Biochemist: The target is the H3 lysine-79 specific histone-lysine N-methyltransferase from Phytophthora, possibly just one domain of it: MMDALEPLTERDIFLDVGAGIGNVLAQVALATKVSKCIGVEVRGELCSLGTERMLRNVDMYPLLRKVFLKSADVRNLLLSAQPPTCDATIIFVNNFLFEETAKIFVARELSDMTNVRIIAATSLFLS

The starting antibody Fv, numbered sequentially along its heavy chain (HC) and light chain (LC), is: VH: QVQLVQSGAEVKKPGASVKVSCKAFGYTLDDQLIHWVRQAPGQGLEWVGWIFFYAGYTNYAQKFQGRVTMTRDTSISTAYMELSRLRSDDTAVYYCARGEFGPWGFAIWGQGTMVTVSS VL: DIQMTQSPSSVSASVGDRVTIACRASESVGNDLNWYQQRPGKAPQLLIYAASSLHSGVPSRFSGSGSGTDFTLTINSLQPEDFATYYCQQDYADGITFGGGTKLEIK

Structure prediction before any mutation:
Amino acid sequence: MMDALEPLTERDIFLDVGAGIGNVLAQVALATKVSKCIGVEVRGELCSLGTERMLRNVDMYPLLRKVFLKSADVRNLLLSAQPPTCDATIIFVNNFLFEETAKIFVARELSDMTNVRIIAATSLFLS
Amino acid sequence: QVQLVQSGAEVKKPGASVKVSCKAFGYTLDDQLIHWVRQAPGQGLEWVGWIFFYAGYTNYAQKFQGRVTMTRDTSISTAYMELSRLRSDDTAVYYCARGEFGPWGFAIWGQGTMVTVSS
Amino acid sequence: DIQMTQSPSSVSASVGDRVTIACRASESVGNDLNWYQQRPGKAPQLLIYAASSLHSGVPSRFSGSGSGTDFTLTINSLQPEDFATYYCQQDYADGITFGGGTKLEIK
């Protein structure tokens, strides 16, 4: 997937919608030059666990300092208008796992994001 | 509404320690940082450190390494900052502040705790 | 630590004026630069995060610009309630640092 994308630079901010404990964020942080990797995850316990793993490993892997997890329900979060998500340029959406109402809301918010140049999704946003 | 409420003013002698509390109301601190920032009278803001509330990890400003200890009690949603071996130039208002984990600034601040160190 | 240098240390201006405050970092902080307003006797309040993004509820006469090492806070059409001290702050590095502050006094 990342090999099929445009080159990622320090000007890019990566967003993972449905980030879980942040495995994708960590991979992007370690493998690319993006300046920040932001994850949104509705399960607060997963965000806490993911953040702890990043902090535990950052001495060995300093680029993990670019990873930030936010606990939020995407239906209550204005991805396009609210920081930090409104600044994203690259979006990965694991929308296969979303309820239909969340898929619809996320699709609308993505269409309004002015800084986004790349969107990758695990399933179609047709609903 | 999220509020951070700090313990009251303290007067201490040089060489003593002070422990300031910061209690959160109206929101959980699970995956958040609590920062501590001080301000000497008539002076600017100085970052002391942060504590990750969930796991208790800390990050202290180099100037305070060895003199500051940050802790938390998750059962009462309270963070603490203890500063030891006080000296007169530690006289300041000590603020706690909550920010998103990451570089998005500190949107919620406690009211401040005046710590006066005098003989 | 990344040193943050604010200029000027104080400025005197009239209601309606345009005021600019500069902040320089000793090394690049990308866009990880925040601005705070502190009124006398009060805790600081967040104005701007990520160099240019207005915090919720902040009047549009405030704006931020810059990236890397050089940043500017601008207040257009100064109001009496803008009498305060302004601080920049980087949160790029593990060690967070503030600028020395700029006191804005209304003539």

Structural biologist: All the structures and effects discussed here are model predictions, untested by experiment.

Biochemist: Do HC Trp50 to Val, HC Tyr57 to Leu, HC Pro103 to Asp and LC Tyr49 to Ile together weaken or strengthen the grip on the target?

Structural biologist: They greatly weaken the predicted grip. Originally, HC Trp50 and Tyr57 share target Leu55, HC Pro103 meets target Lys36 and Phe68, and LC Tyr49 rests on target Pro83. Removing so many rings probably costs packing, but the mutant cannot be placed reliably. The starting design remains the baseline.

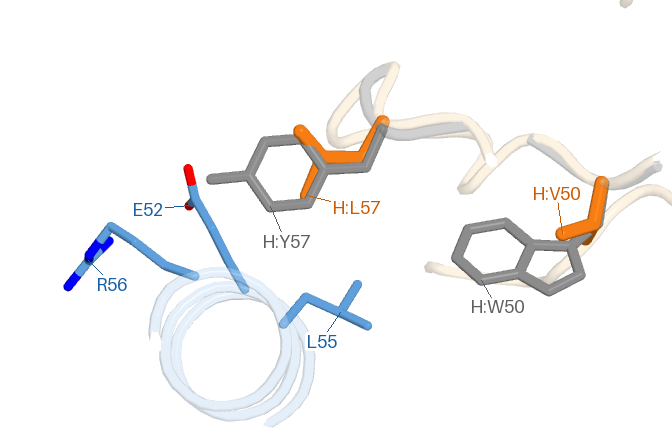
HC Tyr57 to Leu and Trp50 to Val are overlaid on the earlier pose, with old side chains gray, new ones orange, and target Glu52, Leu55 and Arg56 blue. The close-ups each come from a single predicted structure, whose polar contacts are dashed; the description keeps to bonds found in a majority of the models.

Biochemist: Does HC Tyr57 to His with LC Tyr49 to Val reduce binding?

Structural biologist: Yes, predicted binding falls sharply. HC Tyr57 lies against target Glu52 and Leu55, and LC Tyr49 against target Pro83. Smaller side chains may cover these patches poorly, though there is no dependable structure to show it.

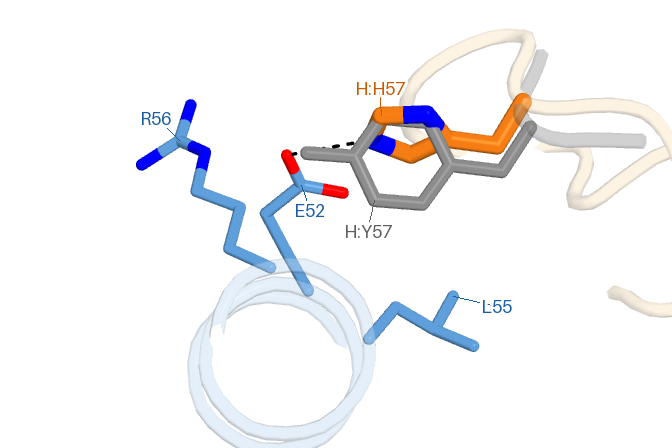
HC Tyr57 to His appears with target Glu52, Leu55 and Arg56.

Biochemist: Does HC Asp30 to Asn make a better or a worse binder?

Structural biologist: Neither; it is predicted to stay comparable. The aspartate only grazes target Ser48, while the asparagine hydrogen-bonds to it through its own backbone, which needs no particular side chain. HC Tyr57 also picks up target Arg56, but the substitution is not kept.

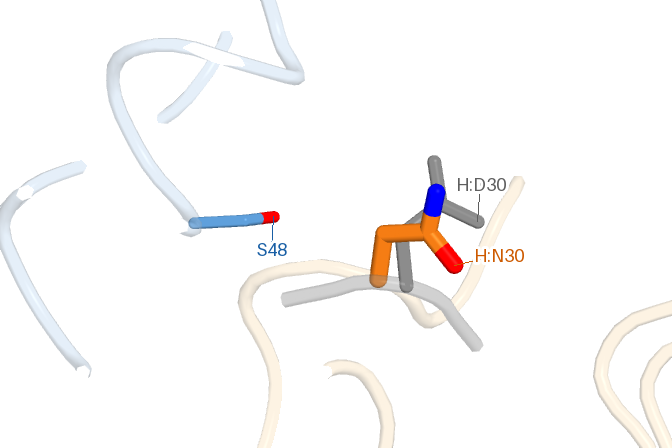
HC Asp30 to Asn is shown beside target Ser48.

Biochemist: Does HC Tyr57 to Arg weaken or strengthen the grip?

Structural biologist: It strengthens the modelled grip, and this mutant becomes the baseline. Where tyrosine simply lies against target Glu52, arginine forms a salt bridge, while still covering target Leu55 and reaching target Arg56. That pairing apparently outweighs the nearby positive charge of Arg56. Elsewhere, HC Phe52 gains contact with target Ser48, and HC Pro103 loses target Lys36.

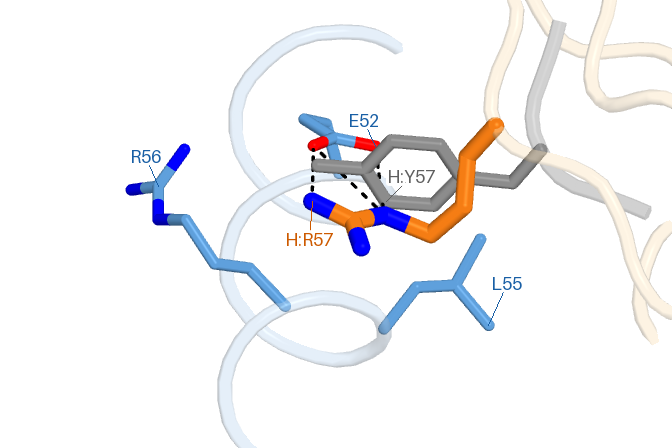
HC Tyr57 to Arg is drawn with target Glu52, Leu55 and Arg56.

Biochemist: Does LC Asp32 to Val reduce binding?

Structural biologist: Yes, it reduces predicted binding. The aspartate forms a salt bridge with target Lys36, whereas valine makes no lasting contact. A nonpolar side chain cannot replace that charge pair, which likely explains the loss.

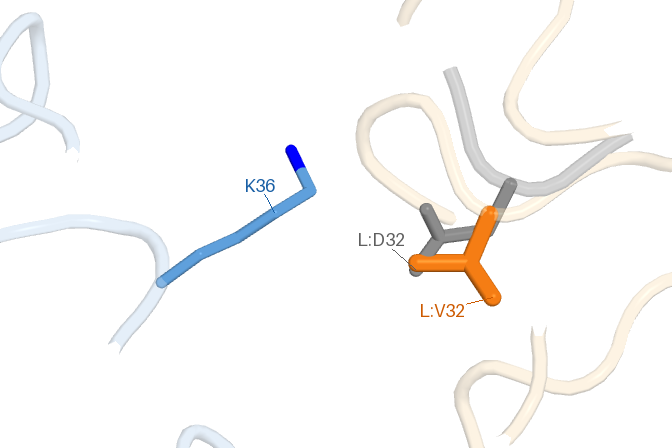
LC Asp32 to Val is shown with target Lys36.

Biochemist: Do HC Tyr54 to Gln, HC Phe101 to Leu, HC Pro103 to Thr and LC Tyr49 to His make a better or a worse binder?

Structural biologist: A far worse one, by prediction. In the baseline, HC Tyr54 covers target Ser48 and Leu49, HC Pro103 meets target Phe68, and LC Tyr49 meets target Pro83, while HC Phe101 has no stable partner. Several nonpolar contacts may suffer at once, but the mutant's placement is too uncertain to tell.

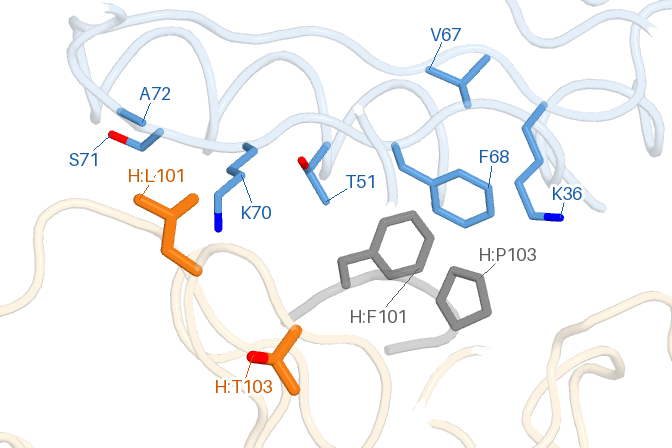
HC Phe101 to Leu and Pro103 to Thr are overlaid on the earlier pose, near target residues including Lys36, Thr51, Phe68 and Lys70.

Biochemist: Does HC Pro103 to Val alone weaken or strengthen the grip?

Structural biologist: It weakens the computed grip. Proline sits against target Phe68, but valine finds no consistent contact, and added packing between HC Arg57 and target Glu52 does not compensate. Being hydrophobic seems insufficient here; the side chain probably needs a shape that reaches the aromatic ring.

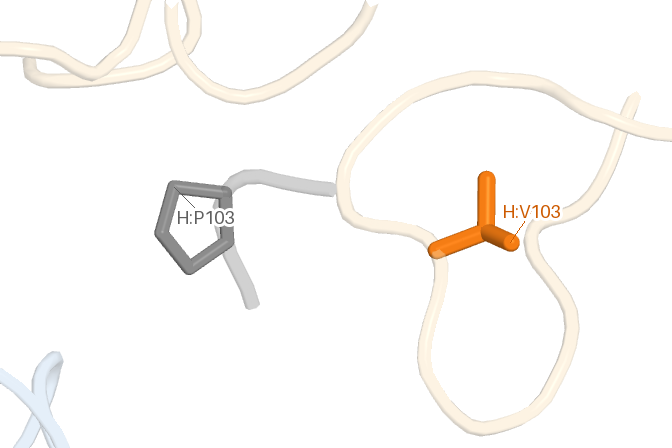
HC Pro103 to Val is shown with the old binder overlaid on the new pose and no target residue close enough to draw.

Biochemist: Does HC Asp30 to Leu with HC Arg57 to Lys reduce binding?

Structural biologist: Yes, binding is expected to drop. Leucine keeps the backbone hydrogen bond that HC Asp30 makes to target Ser48 in this baseline. Lysine holds target Leu55 but loses the Glu52 salt bridge and the Arg56 contact. That casts suspicion on the lysine, although this pair cannot separate the two effects.

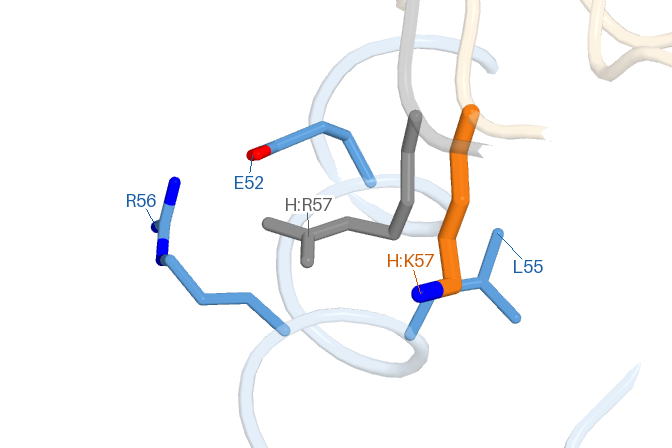
HC Arg57 to Lys appears with target Glu52, Leu55 and Arg56.

Biochemist: Do HC Phe52 to Asn, LC Asn31 to Asp, LC Ser53 to Arg and LC Tyr92 to Glu give a better or a worse binder?

Structural biologist: A much worse binder in the predictions, with no trustworthy bound arrangement. In the baseline, HC Phe52 spans target Ser48, Thr51, Glu52 and Leu55 along a helix. LC Ser53 touches target Pro83, LC Tyr92 brushes target Arg65, and LC Asn31 has no regular partner. Losing the phenyl ring could be costly, but its share is unknown.

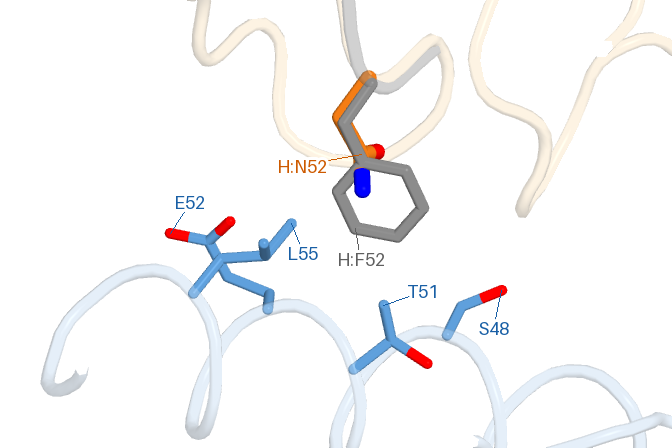
HC Phe52 to Asn is overlaid on the earlier pose beside target Ser48, Thr51, Glu52 and Leu55.

Biochemist: Do HC Arg57 to Tyr, HC Glu100 to Ser, HC Gly102 to Phe and LC Asp32 to Gly weaken or strengthen the grip?

Structural biologist: They weaken the predicted grip severely. The side chains that bridge to target Glu52 and Lys36 both disappear, a plausible cause. HC Glu100 and Gly102 only skim target Lys70 and Phe68, respectively, and what their replacements do is unclear because the mutant has no convincing placement.

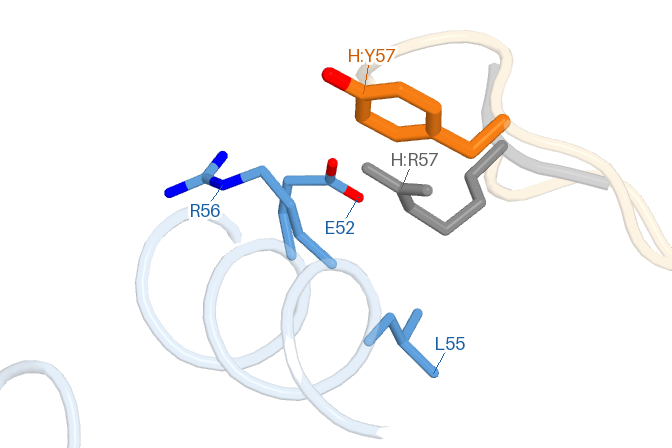
HC Arg57 to Tyr is overlaid on the earlier pose beside target Glu52, Leu55 and Arg56.

Biochemist: Does LC Tyr49 to Asp reduce binding?

Structural biologist: Yes, modelled binding declines. This framework tyrosine leans on target Pro83, and aspartate loses that contact. An aromatic face suits a proline ring, whereas a short, charged side chain presumably offers it little.

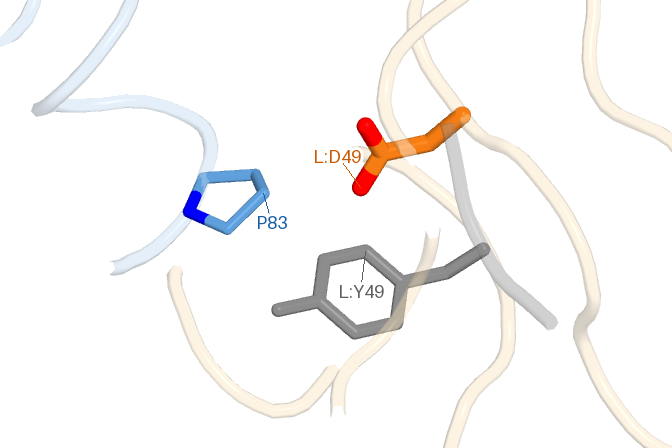
LC Tyr49 to Asp is drawn with target Pro83.

Biochemist: Do the HC substitutions Phe52 to Tyr, Phe101 to Tyr, Gly102 to Asn and Pro103 to Leu make a better or a worse binder?

Structural biologist: Neither; predicted binding stays comparable, so the baseline stands. HC Tyr52 still covers target Thr51, Glu52 and Leu55, and hydrogen-bonds to the backbone of target Ser48. HC Tyr101 reaches target Lys70, and HC Asn102, like the glycine, hardly meets target Phe68. HC Leu103 keeps Phe68 and adds target Lys36 and Pro84, while HC Trp104 loses Phe68. Gains and losses may cancel.

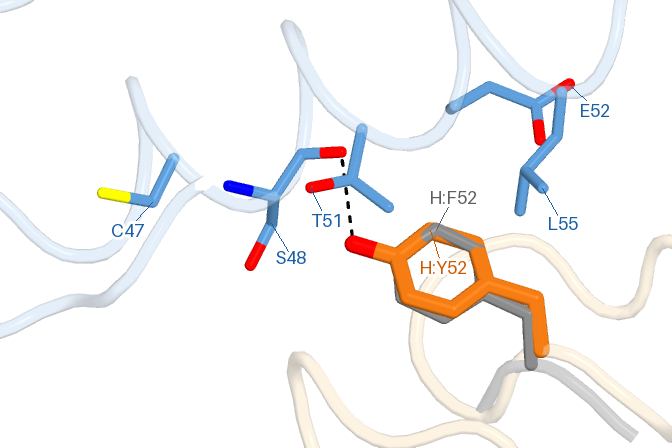
HC Phe52 to Tyr is shown with target Cys47, Ser48, Thr51, Glu52 and Leu55.

Biochemist: Does HC Ala55 to Ser with LC Ser53 to Arg weaken or strengthen the grip?

Structural biologist: It strengthens the predicted grip, and both substitutions join the baseline. HC Ser55 keeps alanine's contact with target Glu52 and adds a hydrogen bond to it. LC Arg53 trades serine's contact with target Pro83 for packing and a salt bridge with target Asp87. Each complements an acidic side chain, so either or both may help, even though HC Trp104 loses target Phe68.

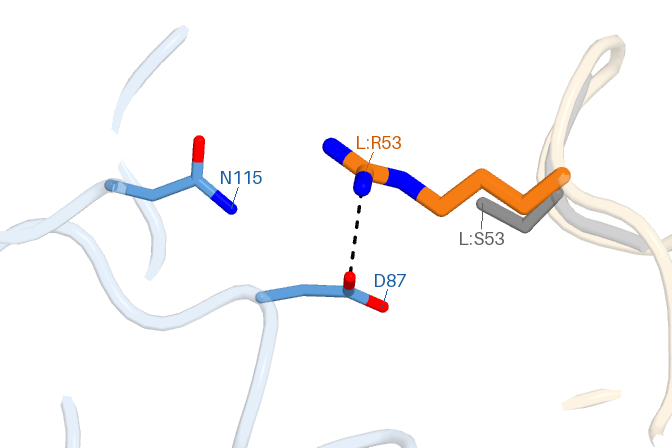
LC Ser53 to Arg appears with target Asp87 and Asn115, the old binder overlaid on the new pose.

Biochemist: Do HC Asp30 to Asn, HC Asp31 to Asn, HC Gln32 to Asp and LC Gly30 to Lys reduce binding?

Structural biologist: No, they increase computed binding, and all four enter the baseline. HC Asn30 hydrogen-bonds to target Ser48 in place of the earlier backbone bond. HC Asn31 gives up aspartate's bond to the backbone of target Ser71, bonds instead to target Thr51 and the Leu69 backbone, and nestles against target Cys47 and Ser48. HC Asp32 loses glutamine's faint contacts with target Leu69 and Lys70, and HC Phe52 leaves target Ser48. LC Lys30 forms a salt bridge with target Glu10, where glycine has no partner. The new polar links plausibly help, but no single substitution can take the credit.

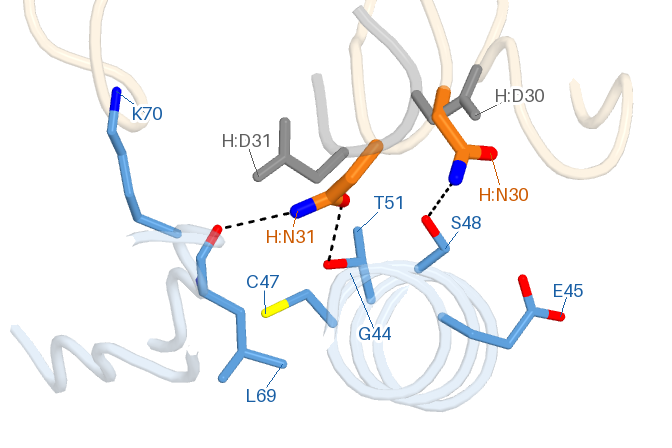
HC Asp31 to Asn and Asp30 to Asn are shown among target residues including Cys47, Ser48, Thr51 and Leu69.

Biochemist: Does HC Arg57 to Lys on its own make a better or a worse binder?

Structural biologist: A worse one, according to the prediction. Lysine again keeps target Leu55 but loses Glu52 and Arg56, and a new hydrogen bond from LC Tyr49 to target Asp87 does not make up for it. Positive charge alone seems inadequate; arginine's longer reach and broad guanidinium group probably matter.

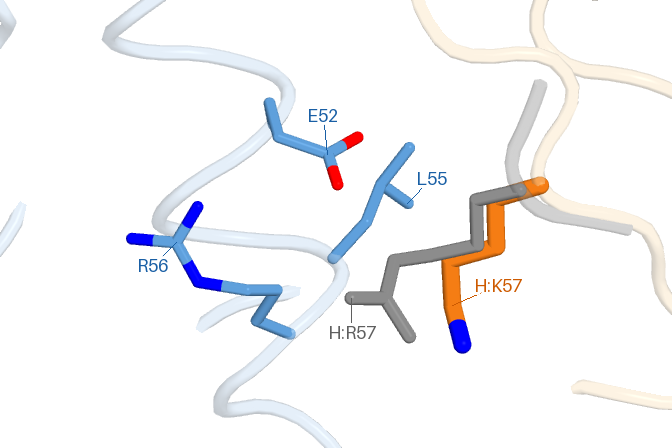
HC Arg57 to Lys is drawn beside target Glu52, Leu55 and Arg56.

Biochemist: Does HC Phe52 to His weaken or strengthen the grip?

Structural biologist: It weakens the expected grip. Histidine retains target Thr51 and Leu55 but loses Glu52, and HC Ser55 loses its hydrogen bond to that glutamate. HC Asn31 shifts its packing from target Cys47 to Thr51, and HC Phe101 from target Lys70 to Thr51 and Leu55. The smaller, more polar ring may support its neighbours less well.

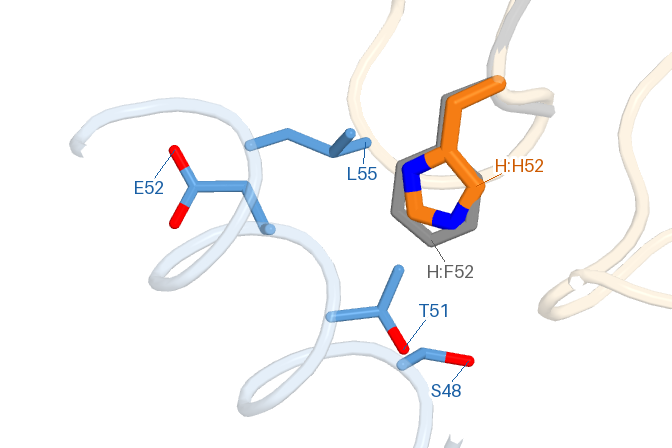
HC Phe52 to His appears with target Ser48, Thr51, Glu52 and Leu55.

Biochemist: Which design comes out best overall?

Structural biologist: The current baseline, which is predicted to bind far better than the start. It carries HC Asn30, Asn31, Asp32, Ser55 and Arg57, with LC Lys30 and Arg53: VH: QVQLVQSGAEVKKPGASVKVSCKAFGYTLNNDLIHWVRQAPGQGLEWVGWIFFYSGRTNYAQKFQGRVTMTRDTSISTAYMELSRLRSDDTAVYYCARGEFGPWGFAIWGQGTMVTVSS VL: DIQMTQSPSSVSASVGDRVTIACRASESVKNDLNWYQQRPGKAPQLLIYAASRLHSGVPSRFSGSGSGTDFTLTINSLQPEDFATYYCQQDYADGITFGGGTKLEIK

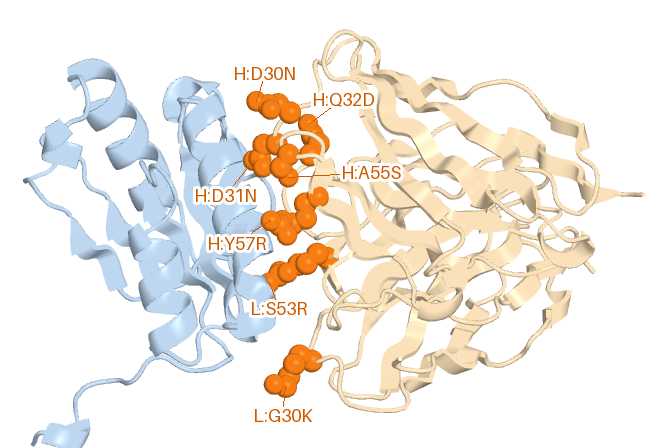
The whole final complex shows the target in pale blue and the binder in pale orange, with side chains that differ from the start as orange spheres.

Biochemist: What does this target want from a binder?

Structural biologist: The predictions favor nonpolar packing supported by well-matched polar partners. Along the target helix from Ser48 to Arg56, they favor aromatic rings at HC 50, 52 and 54, with arginine at HC 57 to pair with target Glu52. HC Phe101, Pro103 and Trp104 cover the patch around target Ile38, Phe68 and Pro84. LC Tyr49 supplies a ring for target Pro83, and LC Asp32 a negative charge for target Lys36.

Other preferences have support only in combination: hydrogen-bonding side chains at HC 30, 31 and 55, and positive charges at LC 30 and 53 facing target Glu10 and Asp87. The predictions argue against lysine at HC 57, histidine at HC 52, valine at HC 103 or LC 32, and aspartate at LC 49. They also disfavor replacing several contacting aromatic residues with smaller ones at once.